Researcher: An exposed glycine, just past an arginine-rich loop, marks this site on a deazaflavin-dependent nitroreductase family protein from Actinomycetes. The binder is a nanobody, numbered sequentially along its chain.

Target: MPIPHFVTGFNKRYTNRALVHLAGRGPFVELEHVGRRTGAVYRVPLVALRHGERVTIALTYGPNVDWLKNLRAAGGGRMHLGTRLLQLGPPRRLPTADGLQRMPRVARPILPLTGTTDFIELDIRSEAPFAGW

Starting nanobody: QVQLVETGGGLVQAGGSLRLSCAASGNISSIKVYGWFRQAPGKQRELVAAILDESIILYADSVKGRFTISRDNTKGSVYLQMNSLKPEDTAVYYCAAQDKRRKNNKYDYWGRGTQVTVSS

This is the structural model for those sequences.
């Protein structure tokens, strides 16, 4: 099945085939963020891991990506995770060791080998059943 | 179908304040994001502020700390409190909204605009 060009236009840095293989144990999520220059809503597929009232994201493309800049500018965003819609606060950087510790055990040695050393966490401000965006 | 109507524009001296209001009517439950835009003569329309919910709010750098956007979902109203106004804030201000059901990243609904003029 060919991947749509619009998905591939985001994809080469973003959906990272190595990350997909590493995340065979984590849930795929969709992050909604507001464009800091346009005010428009964008959505990006990511792998994120939830621990209690926090979400952790490994920055497989490094910290210089538009969706992260947009989250910072807007003070948060929304995430579709499983059957839930999460309201997220602003991202905070995590020390590399803390970020790795939150990853599945099989990903911990692999992420540094791919050059992934940056992690962020976001607080969950609220959540509700996901009934569509 | 959503209709947006701006009110509250006018003439004000530099350093003064204005409060713009936007009344939304129609199928307002379909609205995900409200935005305020402005267009000065001879310039492109620019984003001033956008609000997704009470905690996800964006401001243009030129207005941060002076303008505050808010929304009242029960009334279908959106507000822009503009303090410490400068002559460069002179523009037509537009209320706009994005429909959550549309796939594009565009603001689907636009008001007619309200003039704000800041004199020195």
């Amino acid at each position: 099945m060919p991947i749509p060009h619009f998905v591939t236009g985001f994809n080469k840095r973003y959906t990272n085939r190595a990350l997909v293989h590493l995340a065979g144990r984590g849930p795929f999520v969709e992050l909604e963020h507001v464009g800091r220059r346009t005010g428009a809503v964008y959505r990006v597929p990511l792998v994120a891991l939830r621990h209690g009232e926090r979400v952790t994201i490994a920055l497989t493309y490094g910290p210089n990506v538009d969706w992260l800049k947009n989250l910072r500018a807007a003070g948060g965003g929304r995430m579709h995770l499983g059957t839930r819609l999460l309201q997220l606060g602003p991202p905070r950087r995590l020390p590399t060791a803390d970020g790795l510790q939150r990853m599945p055990r099989v990903a911990r040695p692999i992420l540094p080998l791919t050059g992934t050393t940056d992690f962020i966490e976001l607080d969950i401000r609220s959540e509700a059943p996901f009934a569509g965006w | 179908q959503v209709q947006l109507v701006e009110t509250g524009g006018g003439l004000v001296q530099a350093g003064g304040s204005l409060r713009l209001s936007c009344a939304a009517s129609g199928n307002i439950s379909s609205i995900k994001v409200y935005g305020w835009f402005r267009q000065a003569p001879g310039k492109q329309r620019e984003l001033v502020a956008a609000i997704l919910d009470e905690s996800i709010i964006l401001y243009a750098d030129s207005v941060k700390g002076r303008f505050t956007i808010s929304r009242d979902n029960t009334k279908g109203s959106v507000y822009l409190q503009m303090n410490s106004l400068k002559p460069e804030d002179t523009a037509v201000y537009y209320c706009a909204a994005q429909d959550k059901r549309r796939k594009n990243n565009k603001y689907d609904y636009w008001g007619r605009g309200t003039q704000v003029t800041v004199s020195s």

Modeller: That glycine is the target's G39. All structures and binding outcomes here are computed predictions, with no assay behind them.

Researcher: In the binder's CDR2, I56 lies against target G76 and G77. What does I56V do?

Modeller: It ranks far lower than the start, and the model cannot place it reliably. Glycines offer only backbone to rest on, and valine may be too short to cover them.

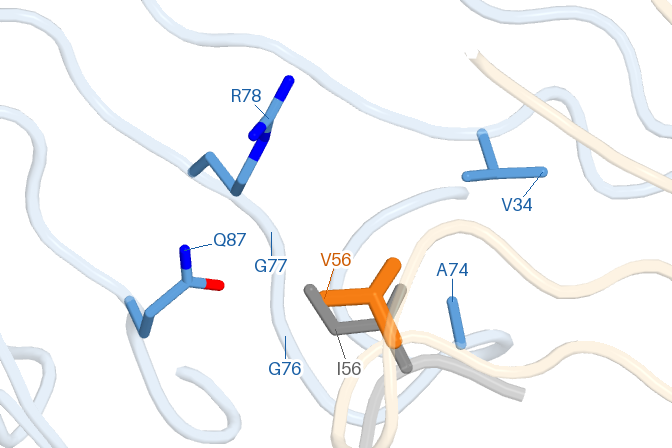
I56V beside target G76 and G77, with the old side chain gray, the new one orange and target residues blue. Each close-up shows one of several predicted models, with close polar atoms joined by dashes; the text goes by what most predictions agree on, which may be fewer bonds.

Researcher: What about N105I in CDR3, where the asparagine touches target Y42?

Modeller: Predicted affinity falls, and no dependable pose emerges. Perhaps this spot prefers a polar side chain, though the contacts cannot settle that.

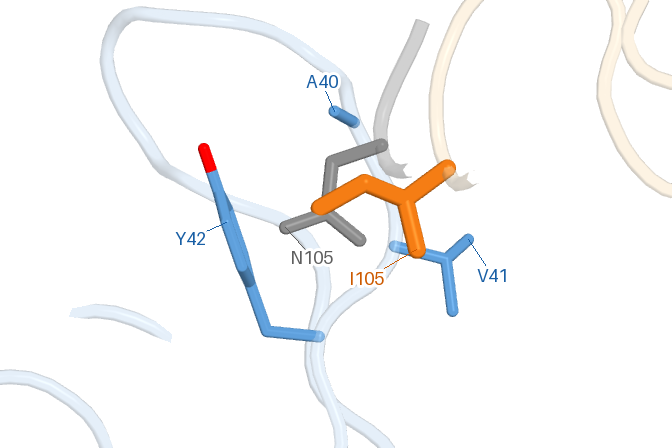
N105I with target A40, V41 and Y42.

Researcher: Binder L58, in CDR2, rests on target R36 and A73. How does L58K fare?

Modeller: By the model, it is much less likely to bind, and its placement is uncertain. Lysine would bring a positive charge near R36 and give up leucine's hydrophobic tip, and either could hurt.

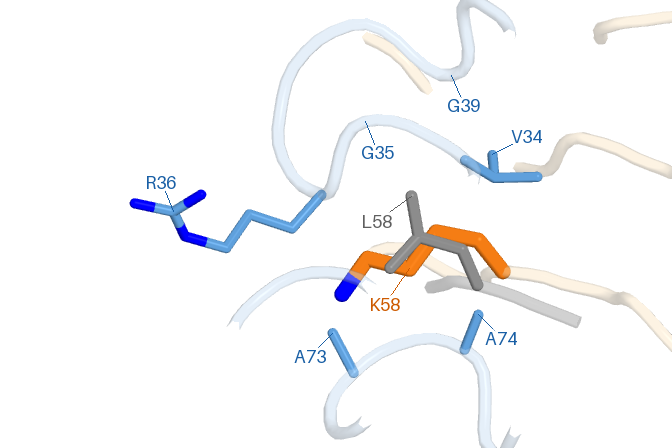
L58K with target V34, R36, A73 and A74.

Researcher: Q98 in CDR3 hydrogen-bonds to the backbone of target G39 and V41. And with Q98W?

Modeller: That variant scores far below the start, without a trustworthy pose. A large, rigid ring probably fits poorly so close to the target strand.

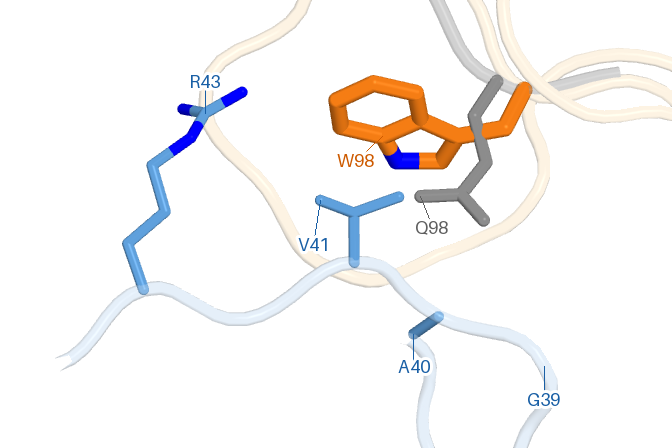
Q98W with target G39, A40 and V41.

Researcher: K32 in CDR1 forms a salt bridge with target E32 and touches V41, but sits near the like-charged R43 and R78. What comes of K32P?

Modeller: It ranks lower. Proline makes no lasting contact with the target, so the lost interactions may outweigh any relief from repulsion. It could also distort the loop.

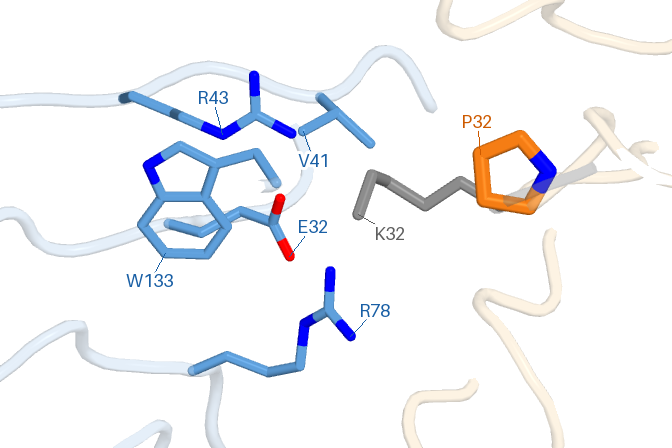
K32P with target E32, V41, R43 and R78.

Researcher: D53 in CDR2 only grazes target Q87. Does D53T matter?

Modeller: It scores above the start and becomes the best design so far. Threonine still just brushes Q87, while binder Y107 gains contact with target A40. The local contacts do not explain the improvement.

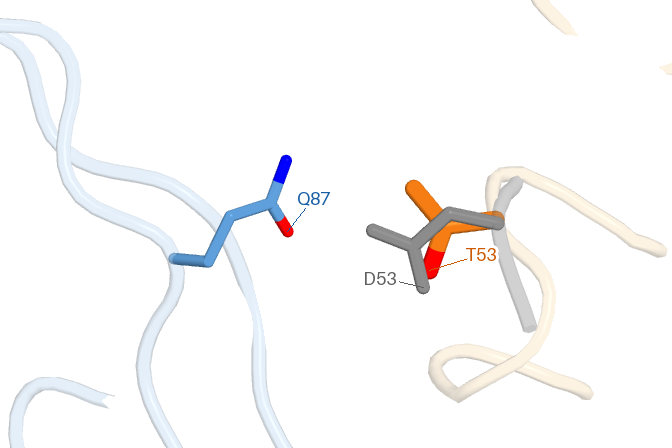
D53T with target Q87.

Researcher: With T53 in place, binder N105 still touches target Y42. What happens with N105W?

Modeller: Predicted affinity falls sharply, although tryptophan also lies against Y42. Both hydrophobic replacements have now done worse, which suggests that a small polar residue suits this position.

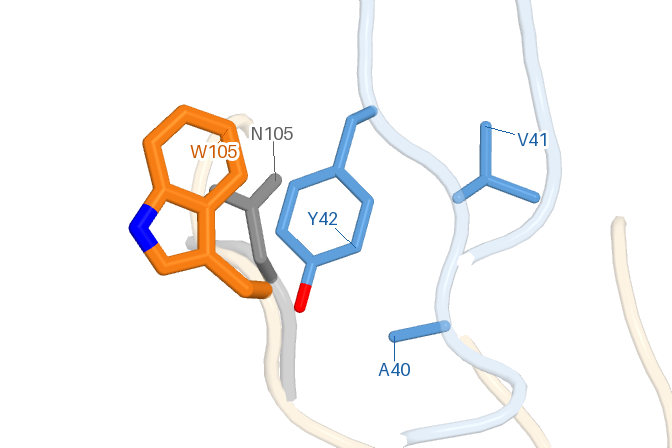
N105W with target A40, V41 and Y42.

Researcher: S55 in CDR2 now makes only faint contact with target A74, G75 and R125. How about S55R?

Modeller: It ranks about level with the best design so far and is not kept. The arginine leans on R125, where added contact may offset charge repulsion. Elsewhere, binder K32 loses its salt bridge and binder L58 leaves target V34.

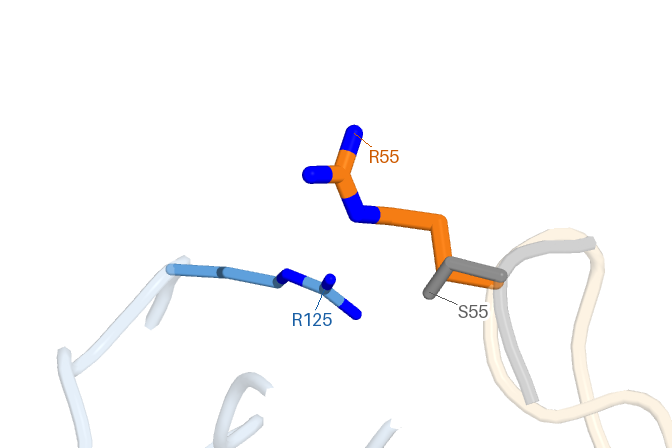
S55R with target R125.

Researcher: Y107 in CDR3 covers target G39 and A40 and hydrogen-bonds to the G39 backbone. What is the effect of Y107T?

Modeller: The variant is far less likely to bind, by the model, and has no reliable pose. A glycine lets a flat ring come right up to the backbone, and threonine probably cannot supply that cover or reach the hydrogen bond.

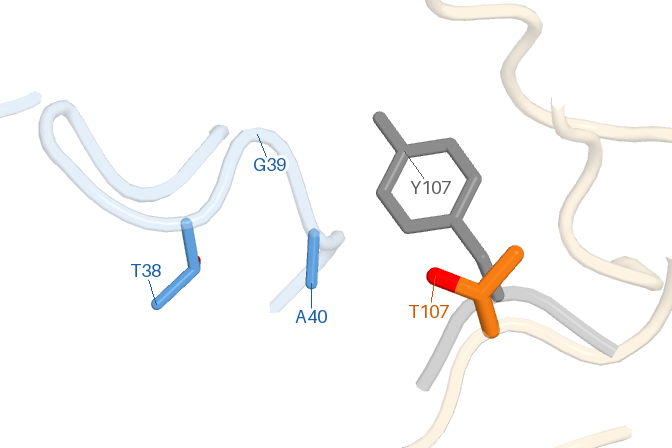
Y107T, laid onto the earlier design's pose, with target T38, G39 and A40.

Researcher: Binder Q98 currently touches target A40 and hydrogen-bonds to the V41 backbone. Where does Q98Y land?

Modeller: Far below the best design so far. Tyrosine contacts V41 without the hydrogen bond, and binder Y107 loses touch with A40. The ring may be disturbing how CDR3 meets the strand.

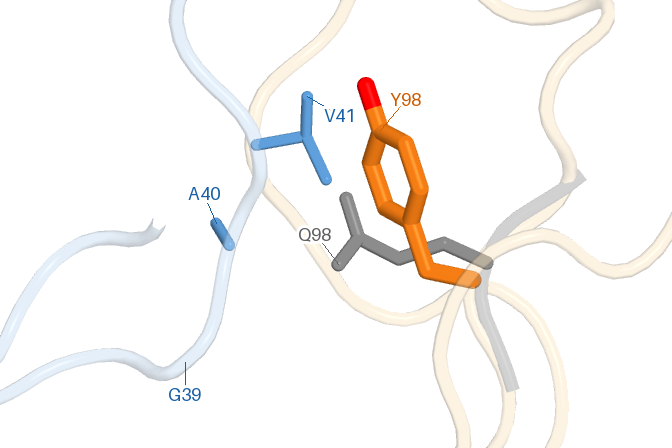
Q98Y with target G39, A40 and V41.

Researcher: Binder L58 now sits against target V34, R36, A73 and A74. What does L58V give?

Modeller: Predicted affinity rises substantially, making D53T/L58V the best design so far. Valine keeps V34, R36 and A74 but gives up A73. The binder's framework residue L47 gains target R37, while binder K32 loses its salt bridge. A shorter side chain that is still hydrophobic, unlike lysine, may let the surfaces settle together better.

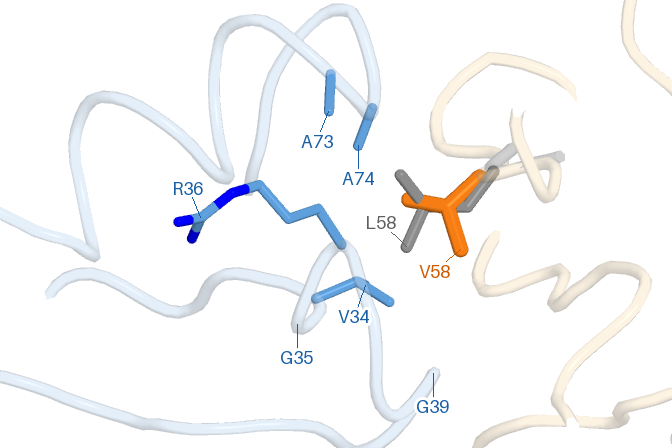
L58V with target V34, R36, A73 and A74.

Researcher: L52 in CDR2 rests on target V34. What follows from L52F?

Modeller: It ranks much lower. Phenylalanine touches target E32 and R78 as well as V34, but a wider reach need not mean a better fit. The ring may crowd those charged side chains.

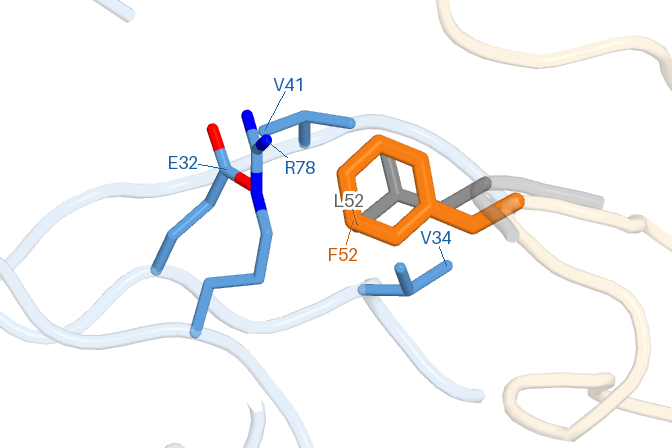
L52F with target E32, V34 and R78.

Researcher: Alongside V58, binder Q98 only skims target G39, A40 and V41. How does Q98Y do in this setting?

Modeller: It scores below the best design so far, by less than last time. Tyrosine lies on A40 and V41, and binder K32 regains its salt bridge, but binder V33 loses contact with V41. Again, an aromatic ring seems an awkward fit.

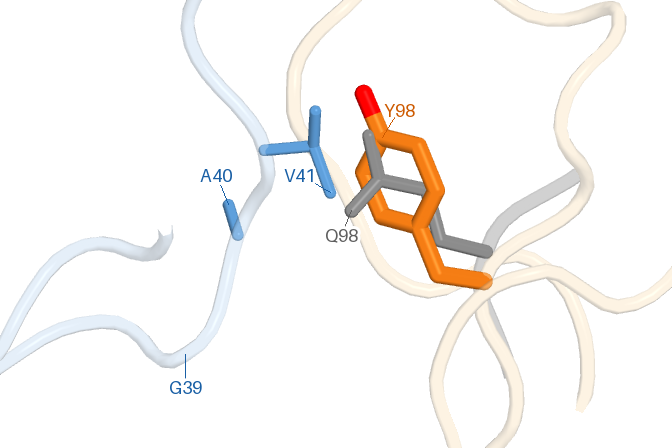
Q98Y in the V58 design, with target G39, A40 and V41.

Researcher: Back at binder L52, on target V34, what about L52V?

Modeller: The model makes it less likely to bind, though valine still touches V34. With both a larger and a smaller residue doing worse, leucine's length and shape appear well matched here.

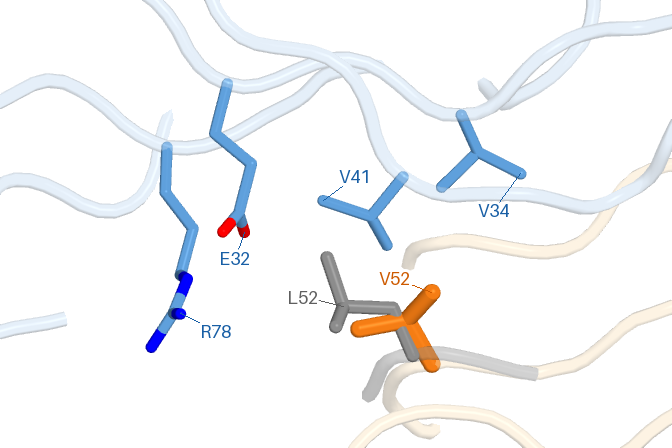
L52V with target E32, V34 and R78.

Researcher: And Q98I, replacing that binder glutamine and its light contact with target G39, A40 and V41?

Modeller: It ranks higher and is carried forward. Isoleucine settles on A40, binder K32 recovers its salt bridge, and binder L52 reaches target R78. Meanwhile, binder K32 and V33 leave target V41, and binder A50 leaves G39. With the glutamine's hydrogen bonds already gone, a hydrophobic residue slimmer than the aromatics plausibly suits the alanine's small methyl group.

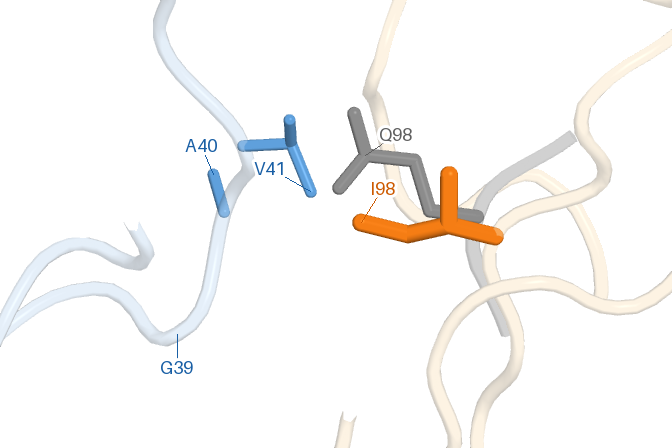
Q98I with target G39, A40 and V41.

Researcher: Which design comes out best overall?

Modeller: D53T/L58V/Q98I, which scores far above the start and has a confidently predicted interface.

Final nanobody: QVQLVETGGGLVQAGGSLRLSCAASGNISSIKVYGWFRQAPGKQRELVAAILTESIIVYADSVKGRFTISRDNTKGSVYLQMNSLKPEDTAVYYCAAIDKRRKNNKYDYWGRGTQVTVSS

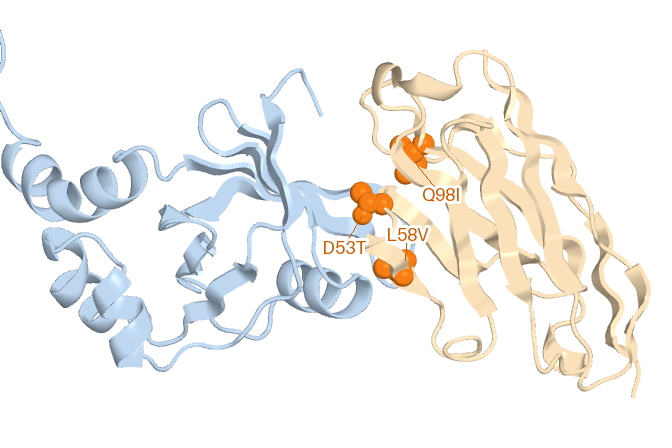
The final complex, with the target pale blue, the binder pale orange and the side chains that differ from the start as orange spheres.

Researcher: So what does this target want from a binder?

Modeller: The predictions favor close cover of its glycines and small hydrophobic residues. On the binder, that means Y107 over target G39, with a hydrogen bond to its backbone, and I56 across target G76 and G77. Medium or small aliphatic side chains suit the neighboring positions: V58 against target V34, R36 and A74, L52 against V34 and R78, and I98 on A40.

Around these, binder I57 pairs backbone to backbone with target A74, binder L47 lies along target R37 to G39, and binder K100 touches target W133, although no substitution tests them. The model prefers lysine to proline at binder position 32, even though its salt bridge with target E32 comes and goes. It also favors threonine over aspartate at 53 and keeping asparagine at 105.

The predictions argue against aromatic rings at binder positions 52, 98 and 105, lysine at 58, and shorter side chains at 52, 56 and 107. Here, fit appears to count for more than how much of the target a side chain touches.